Substitutions in a minibinder against a PadR-family protein

The target is the transcription regulator PadR N-terminal domain-containing protein from Chloroflexota.

Target sequence: MPNLDSMLENWESVYKKGLLTFWLLLLLDEKPAYPYEMSAEVTRLSEGMISADGNSIYRAVSRFEEMGLVASESGESKLGPPRKYYSLTDEGRGLLRMFIERNIFIFKHPAVAERIQHVMNGESDGK

Starting binder sequence: SRVSELYPLFSDVLYVLLDYEDDPDPEVRRLAREAIDRVNAAVREIQRQAGDGDLSEEEYREALRVADELARLARRIQALAAANQ

In silico complex, binder last:
Amino acid sequence: MPNLDSMLENWESVYKKGLLTFWLLLLLDEKPAYPYEMSAEVTRLSEGMISADGNSIYRAVSRFEEMGLVASESGESKLGPPRKYYSLTDEGRGLLRMFIERNIFIFKHPAVAERIQHVMNGESDGK
Amino acid sequence: SRVSELYPLFSDVLYVLLDYEDDPDPEVRRLAREAIDRVNAAVREIQRQAGDGDLSEEEYREALRVADELARLARRIQALAAANQ
Repeated sequence: MPNLDSMLENWESVYKKGLLTFWLLLLLDEKPAYPYEMSAEVTRLSEGMISADGNSIYRAVSRFEEMGLVASESGESKLGPPRKYYSLTDEGRGLLRMFIERNIFIFKHPAVAERIQHVMNGESDGK
Repeated sequence: SRVSELYPLFSDVLYVLLDYEDDPDPEVRRLAREAIDRVNAAVREIQRQAGDGDLSEEEYREALRVADELARLARRIQALAAANQ
């Protein structure tokens, strides 16, 4: 029989890959990064909720570059192939802002926030 | 930090290998996919070793050797793909 942890994981699996775009654009707003920096920072910022190998990150940012949301630059490397890192474009920043306004700030609307708080308050009284 | 200095090195190797992940030659494809797995595993091990801190000098030097080894492997895969064209 499924337990609550398994049920939650199934629920999360529906949407968390879709949030990878949000996490990647958010971290690139702070500073340009290499794929493994992005992988490490996504894991850190999401507190382990999102974990992606470097190849998954690279595929995502390559798609964003094709869409004009990020840009890549190459630099010299003394230990291997030429370096390539990514930064957020103005278009990418615009999309990130739109996403935050429509999908993140909705949870801050007073009616929604009050209901969320009510759920969380109930968990503390029986312990 | 030593970990942050390593990230571009492993990312550069990964970037090269991804061109061959779906190469039409099955040997090139297999080798590229194995190499990608090794790069990802090396990065995970480096992160585990550092934890909340950083790598020791010995751990850092070993990670540099691993990055160089994987870069050489990536170049051999490139050469194999070119020979098979």

Nothing here is measured: the structures are predicted, and each effect on binding is judged from how the prediction rates the interface.

The first design makes the binder substitutions Ser11Asp, Ile36Met and Arg75Leu. Ser11 on helix 1 hydrogen-bonds to the backbone of target Tyr36, Ile36 on helix 2 rests against target Asn55, and Arg75 on helix 3 has no lasting contact. Computed binding goes up, and this design becomes the incumbent, on which further substitutions are made. Asp11 keeps the backbone bond and also presses against target Tyr36, Met36 stays on target Asn55, and Leu75 meets target Leu79. Binder Asp12 gains contacts with target Ser77 and Leu79. Better coverage of that target loop may help, though no substitution is tested alone.

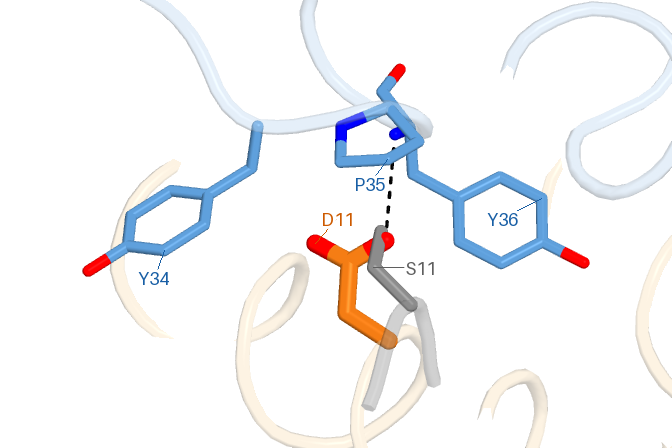
Ser11Asp beside target Tyr34, Pro35 and Tyr36, with the old side chain gray, the new one orange and target residues blue. The close-ups each come from a single predicted structure, whose polar contacts are dashed; the text counts only contacts that most of the models share.

Leu14Pro, Asp22Leu and Ala71Met come next. On helix 1, Leu14 lies against target Pro35, Tyr36, Gly54 and Asn55, and Asp22 grazes target Arg59; on helix 3, Ala71 touches target Leu79. The design is predicted to bind far more weakly and cannot be placed reliably on the target. Proline may disrupt the main binding helix, although the other changes could contribute.

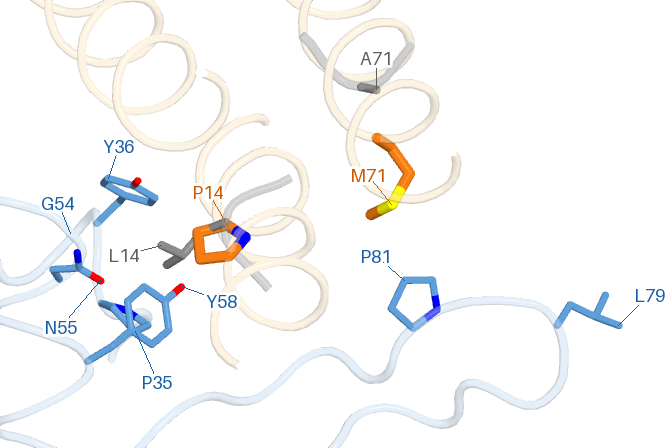
Leu14Pro and Ala71Met, with target residues including Tyr36, Asn55 and Leu79.

Leu14Met alone replaces the leucine that sits among target Pro35, Tyr36, Gly54 and Asn55. It underperforms the incumbent in silico. Methionine retains only the contact with target Tyr36, which suggests that a flexible, unbranched chain fills this site less well than leucine.

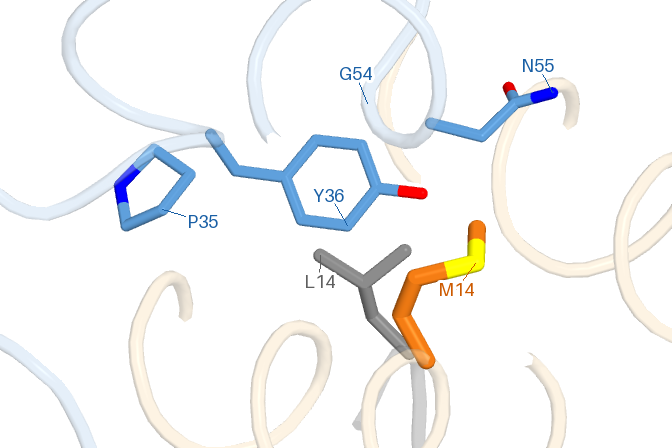
Leu14Met beside target Pro35, Tyr36, Gly54 and Asn55.

Asp12Ala changes a helix 1 residue that forms a salt bridge with target Arg83, hydrogen-bonds to target Ser77 and touches target Leu79. Computed binding goes down sharply, and no dependable binding mode emerges. Alanine can make neither polar interaction, so this single substitution points to the carboxylate as an anchor.

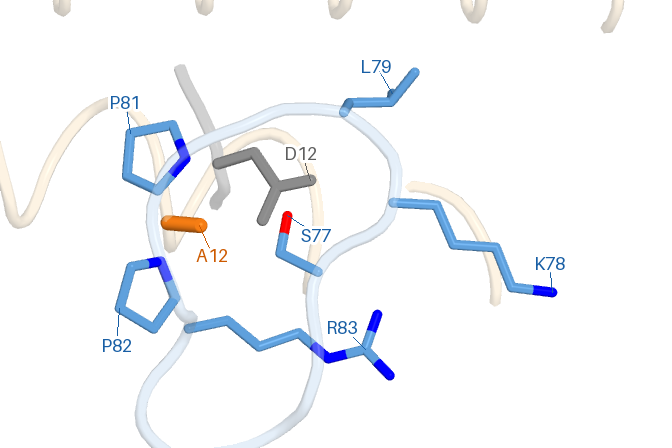
Asp12Ala, with target residues including Ser77, Leu79 and Arg83.

Another design pairs Leu14Trp with Arg44His. Leu14 occupies the site between target Tyr36 and Asn55, while binder Arg44 on helix 2 forms a salt bridge with target Asp53. The pair is far inferior by the score, leaving the binder's placement uncertain. Tryptophan may be too bulky here, and a shorter, mostly neutral histidine is unlikely to preserve the salt bridge.

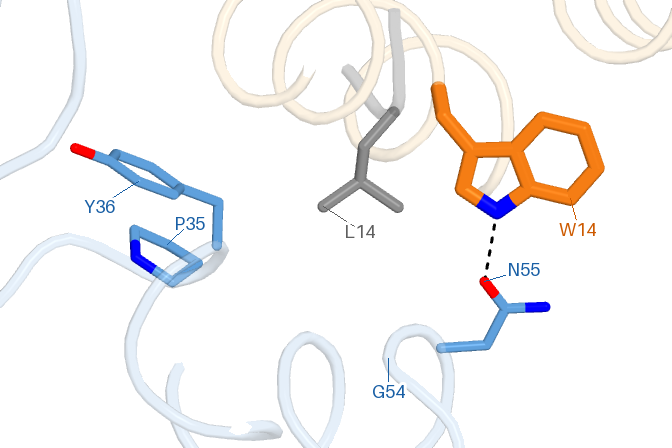
Leu14Trp beside target Pro35, Tyr36, Gly54 and Asn55.

Tyr15Gly is tried with Asp68Glu. Tyr15 on helix 1 contacts target Tyr58, Pro81, Arg83 and Lys84, hydrogen-bonding to the backbone of the last; Asp68 on helix 3 has no regular partner on the target. The substitutions are predicted to weaken binding greatly, and the modelled complex is unreliable. Glycine is the likelier cause, since it both removes a broad contact surface and tends to destabilize helices.

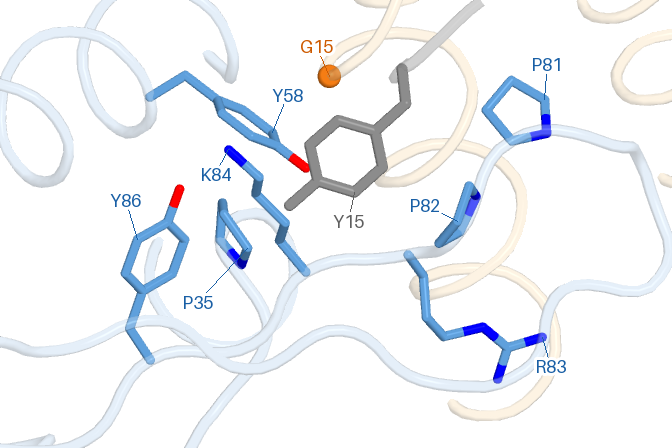
Tyr15Gly, with target residues including Tyr58, Pro81, Arg83 and Lys84.

Tyr7Lys and Val13Trp both fall on helix 1, where Tyr7 leans on target Tyr36 and Glu37, and Val13 on target Leu79. This design is predicted to bind more weakly, and the binder shifts position. Lys7 touches only target Tyr36, while Trp13 reaches target Gly80 and Pro81. New contacts appear, including a hydrogen bond from binder Asp19 to target Tyr58. However, binder Pro8 leaves target Arg83, and target Tyr36 loses both its contact with binder Phe10 and its backbone bond to binder Asp11. The shift seems to cost more than it gains.

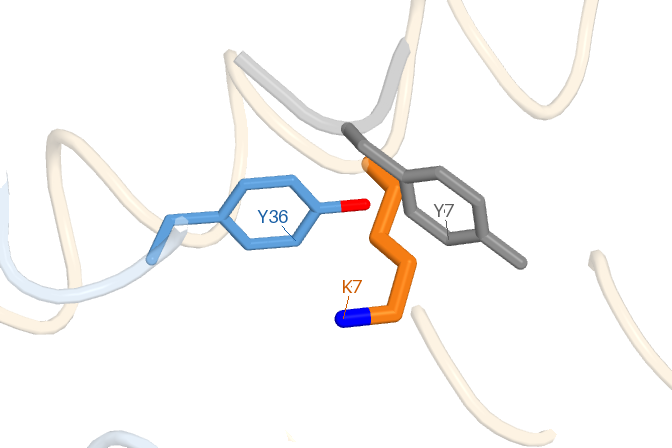
Tyr7Lys beside target Tyr36, with the old binder laid onto the new pose.

Val13Arg, Tyr15Thr and Glu21Phe are combined along helix 1. Val13 touches target Leu79, Tyr15 spans target Tyr58, Pro81, Arg83 and Lys84, and Glu21 makes a hydrogen bond to target Asn55 and a salt bridge to target Arg59. The design underperforms badly in silico, with no trustworthy arrangement of the chains. A charge beside the target leucine, a smaller residue at position 15 and the loss of the glutamate could each be responsible.

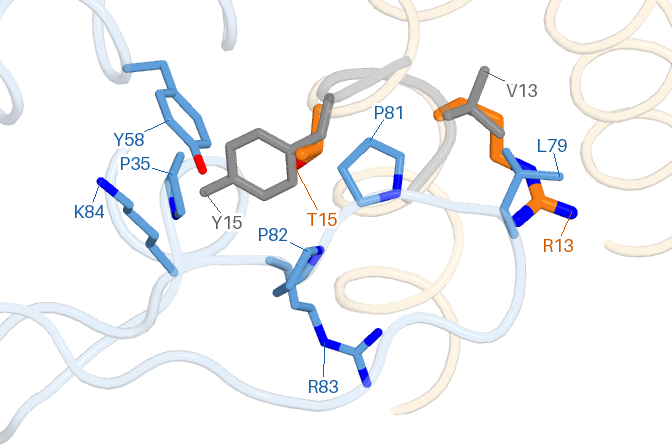
Tyr15Thr and Val13Arg, with target residues including Tyr58, Leu79 and Pro81.

Leu14His and Tyr15Leu alter neighboring positions. Leu14 contacts target Pro35, Tyr36, Gly54 and Asn55, and Tyr15 extends from target Tyr58 to the backbone of target Lys84. The pair is predicted to strengthen binding and joins the incumbent. His14 hydrogen-bonds to target Tyr36 and fits against target Gly54, Asn55 and Tyr58, while Leu15 keeps target Tyr58 and Pro81. Binder Asp11 gains a hydrogen bond to target Tyr58, though binder Glu21 loses its salt bridge and binder Met36 loosens from target Asn55. A compact polar ring may suit the space between the target tyrosines, but the credit cannot be divided between the substitutions.

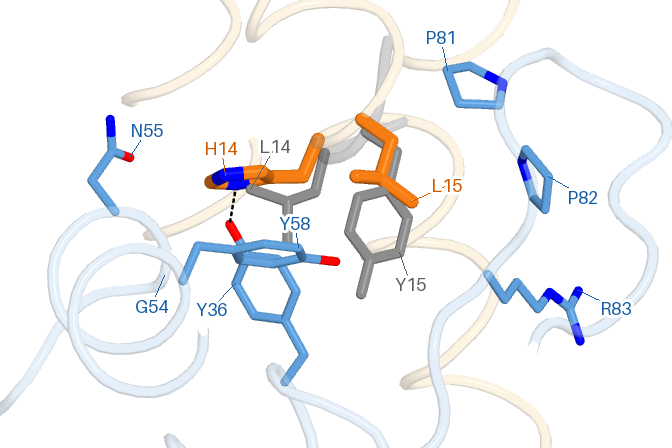
Leu14His and Tyr15Leu, with target residues including Tyr36, Asn55, Tyr58 and Pro81.

Met36Ser, Asn40His and Leu75Trp follow. Met36 only brushes target Tyr36 and Asn55, Asn40 on helix 2 touches target Asp53 and hydrogen-bonds to the backbone of target Gly54, and Leu75 rests on target Leu79. Computed binding goes down steeply, and the binder finds no convincing position. The larger rings at positions 40 and 75 may crowd the interface.

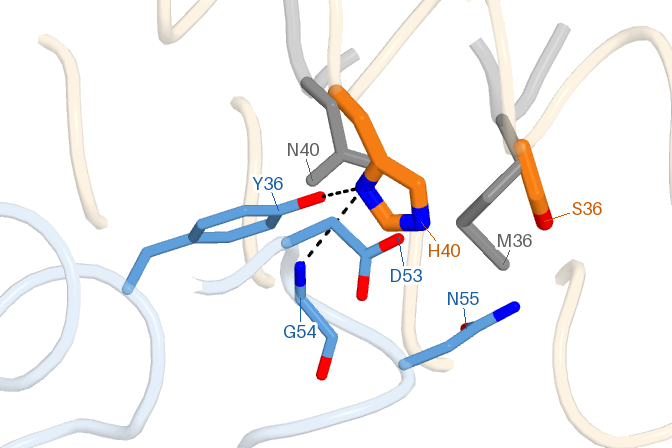
Asn40His and Met36Ser beside target Tyr36, Asp53, Gly54 and Asn55.

Asp11Met and His14Met replace polar residues that each engage target Tyr36 and Tyr58. The result is far inferior to the incumbent by the score, and its contacts are too uncertain to read. Methionine probably cannot replace the hydrogen bonds that the aspartate and histidine supply.

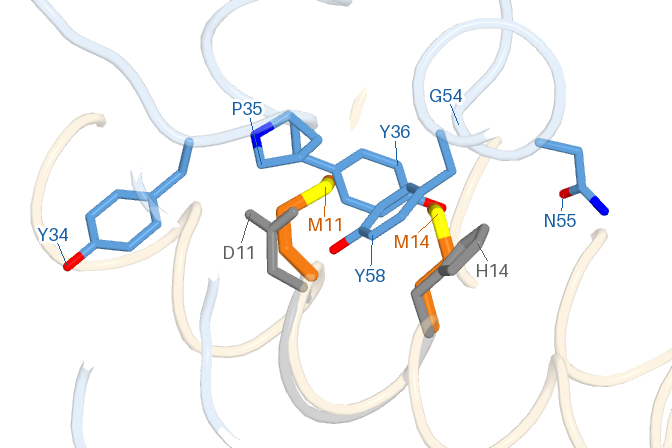
His14Met and Asp11Met near target Tyr36 and Tyr58, with the variant laid onto the earlier design's pose.

His14Phe is paired with Leu15Gln. His14 hydrogen-bonds to target Tyr36, and Leu15 lies against target Tyr58 and Pro81. The design is predicted to bind much more weakly. Phe14 touches the same residues as histidine but lacks its hydrogen bond. Gln15 leaves target Pro81, reaches target Arg83, and bonds to target Tyr58 and the Lys84 backbone, while binder Gln47 loses target Ala40. The new polar contacts apparently do not make up for the missing histidine bond and leucine packing.

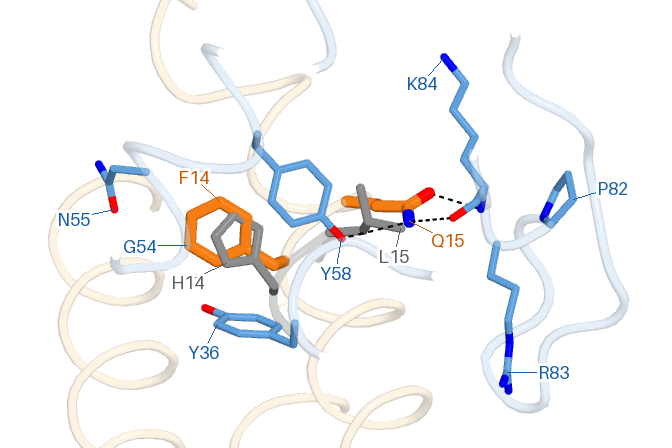
His14Phe and Leu15Gln, with target residues including Tyr36, Tyr58 and Lys84.

His14Thr comes with Met36Asn. His14 sits among target Tyr36, Gly54, Asn55 and Tyr58, whereas Met36 makes only glancing contact. In silico, the design underperforms by a wide margin. Thr14 still hydrogen-bonds to target Tyr36 but no longer reaches target Gly54, and binder Asp11 loses its bond to target Tyr58. Asn36 bonds to target Asn55, and binder Glu21 regains its salt bridge. Position 14 may need histidine's shape as well as a hydrogen bond, though Asn36 could share the blame.

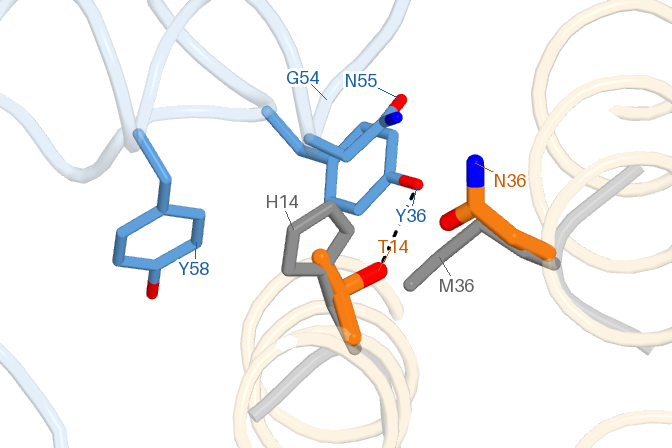
His14Thr and Met36Asn beside target Tyr36, Gly54, Asn55 and Tyr58.

Asp19Arg reverses the charge at a helix 1 position with no persistent target contact. Computed binding is essentially unchanged, so the incumbent stays. Arg19 merely skims target Pro81, probably too lightly to matter.

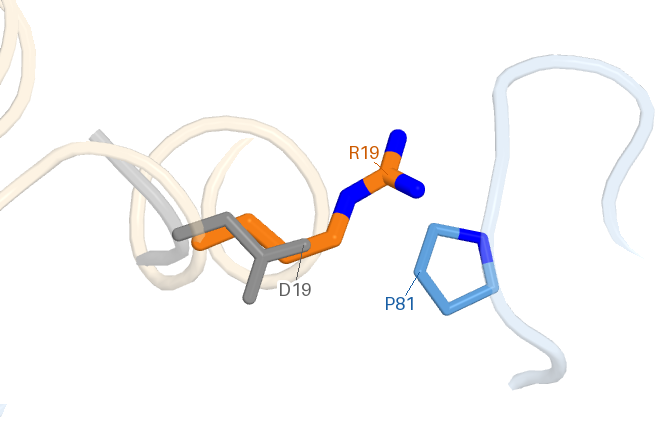
Asp19Arg near target Pro81.

Val66Pro changes a helix 3 residue that does not engage the target. The design outperforms the incumbent in silico and replaces it. Pro66 makes no lasting target contact either, so the contacts do not explain the gain.

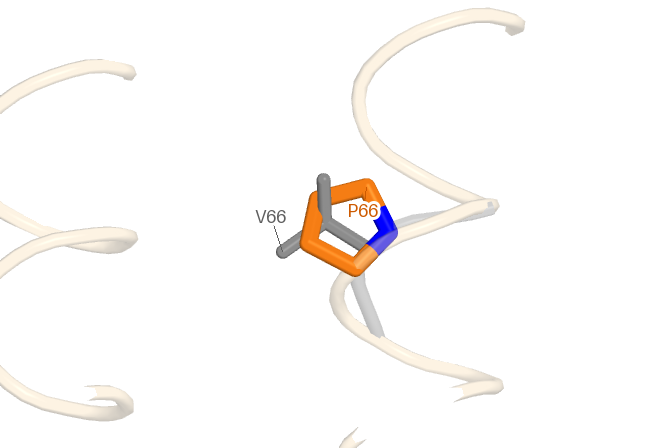
Val66Pro, with no target residue close enough to be drawn.

Ser4Leu, Asp11Leu and Leu15Val are made together on helix 1. Ser4 grazes target Glu37, Asp11 hydrogen-bonds to target Tyr58 and the backbone of target Tyr36, and Leu15 touches target Tyr58 and Pro81. They are predicted to weaken binding severely, and no reliable complex results. Losing the aspartate's hydrogen bonds is a plausible cause, and valine may also be too short at position 15.

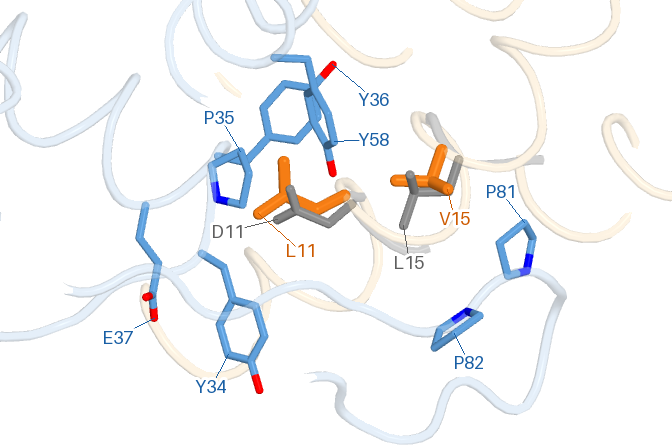
Asp11Leu and Leu15Val near target Tyr36, Tyr58 and Pro81, with the variant laid onto the earlier design's pose.

Leu18Phe is combined with Asp19Arg, at helix 1 positions where neither residue consistently touches the target. This design is predicted to bind more tightly, and both substitutions are kept. Phe18 just reaches target Asn55, and Arg19 has no stable contact. Because Asp19Arg alone makes little difference in an earlier design, phenylalanine is the likelier contributor, but its faint contact hardly explains the result.

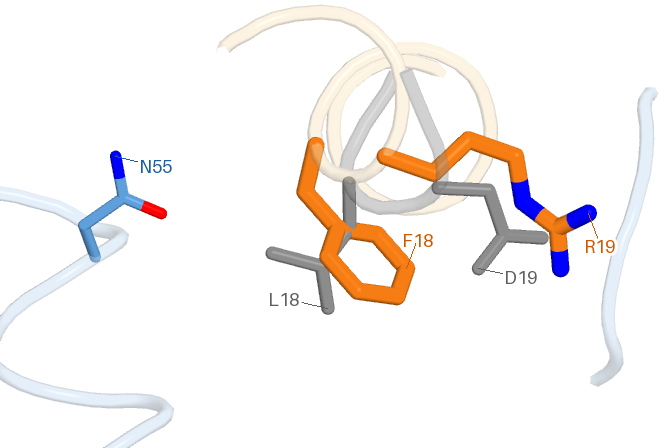
Leu18Phe and Asp19Arg near target Asn55.

Tyr7Phe and Asn40Gln remove a hydroxyl and lengthen an amide side chain, respectively. Tyr7 covers target Tyr36, Glu37 and Ala40, and Asn40 touches target Asp53 and bonds to the backbone of target Gly54. Computed binding goes down. Both new residues keep those contacts, and Gln40 adds a hydrogen bond to target Tyr36, while binder Gln47 loses target Thr43. These small changes offer no clear explanation.

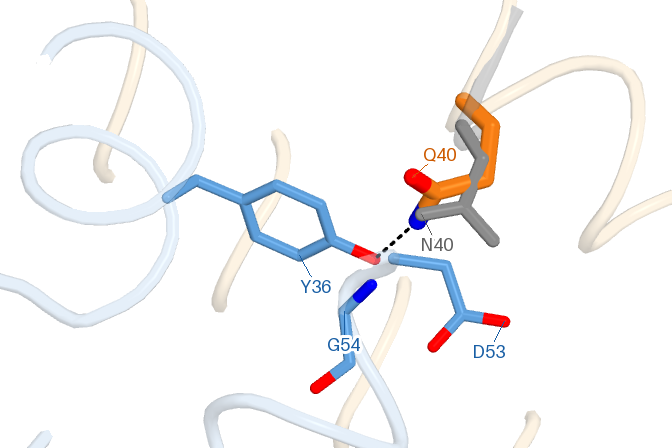
Asn40Gln beside target Tyr36, Asp53 and Gly54.

Asp11Asn, Gln47Ile and Leu75Phe involve all three helices. Asp11 bonds to target Tyr58 and the backbone of target Tyr36, Gln47 on helix 2 lies against target Ala40 and Thr43, and Leu75 meets target Leu79. By the score the design is far inferior, and its position on the target is unresolved. Asparagine resembles aspartate in size but may accept these hydrogen bonds less well; the other substitutions could matter as much.

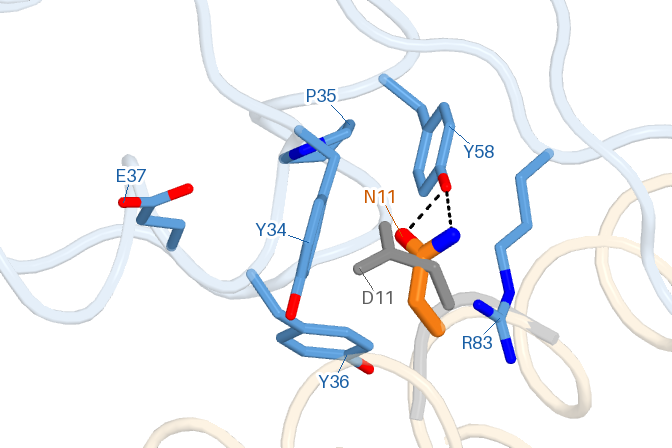
Asp11Asn, with target residues including Tyr36, Tyr58 and Arg83.

The best design overall is the incumbent formed by adding Leu18Phe and Asp19Arg, which also carries Ser11Asp, Leu14His, Tyr15Leu, Ile36Met, Val66Pro and Arg75Leu. It is predicted to bind far more tightly than the starting binder, and its interface is modelled with confidence.

Final binder sequence: SRVSELYPLFDDVHLVLFRYEDDPDPEVRRLAREAMDRVNAAVREIQRQAGDGDLSEEEYREALRPADELARLALRIQALAAANQ

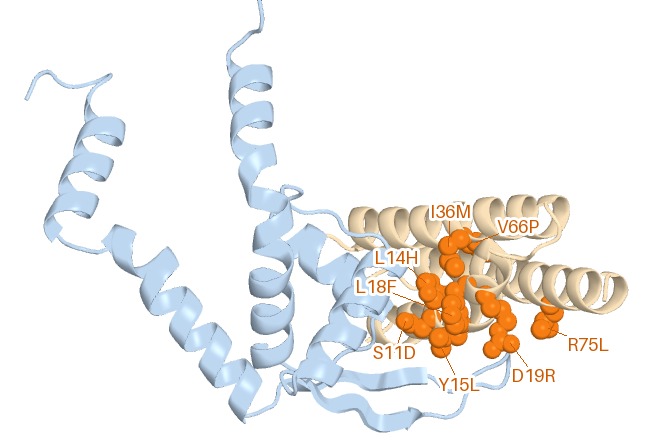
The final complex, with the target pale blue, the binder pale orange and side chains that differ from the start as orange spheres.

The predictions favor a binder whose first helix offers polar groups to target Tyr36, Tyr58, Ser77 and Arg83. The clearest case is aspartate at binder position 12, which pairs with the target arginine and serine. Aspartate at 11 and histidine at 14 hydrogen-bond to the target tyrosines, and leucine at 15 covers target Tyr58 and Pro81, although support for these choices comes from combined substitutions. Around this center, the favored designs keep binder Tyr7 against target Tyr36 and Glu37, binder Asn40 on the backbone of target Gly54, and modest nonpolar side chains at binder positions 13, 71 and 75 around target Leu79. Binder Phe18 and Pro66 accompany predicted gains that the contacts leave unexplained.

The predictions disfavor removing the carboxylate at 12. They also go against designs with methionine, leucine or asparagine at 11; proline, methionine, tryptophan, phenylalanine or threonine at 14; glycine, threonine, valine or glutamine at 15; or bulkier residues around target Leu79, though most of these are tested only alongside other changes. Added hydrogen bonds do not by themselves raise computed binding, and the fit of each side chain appears to matter as much.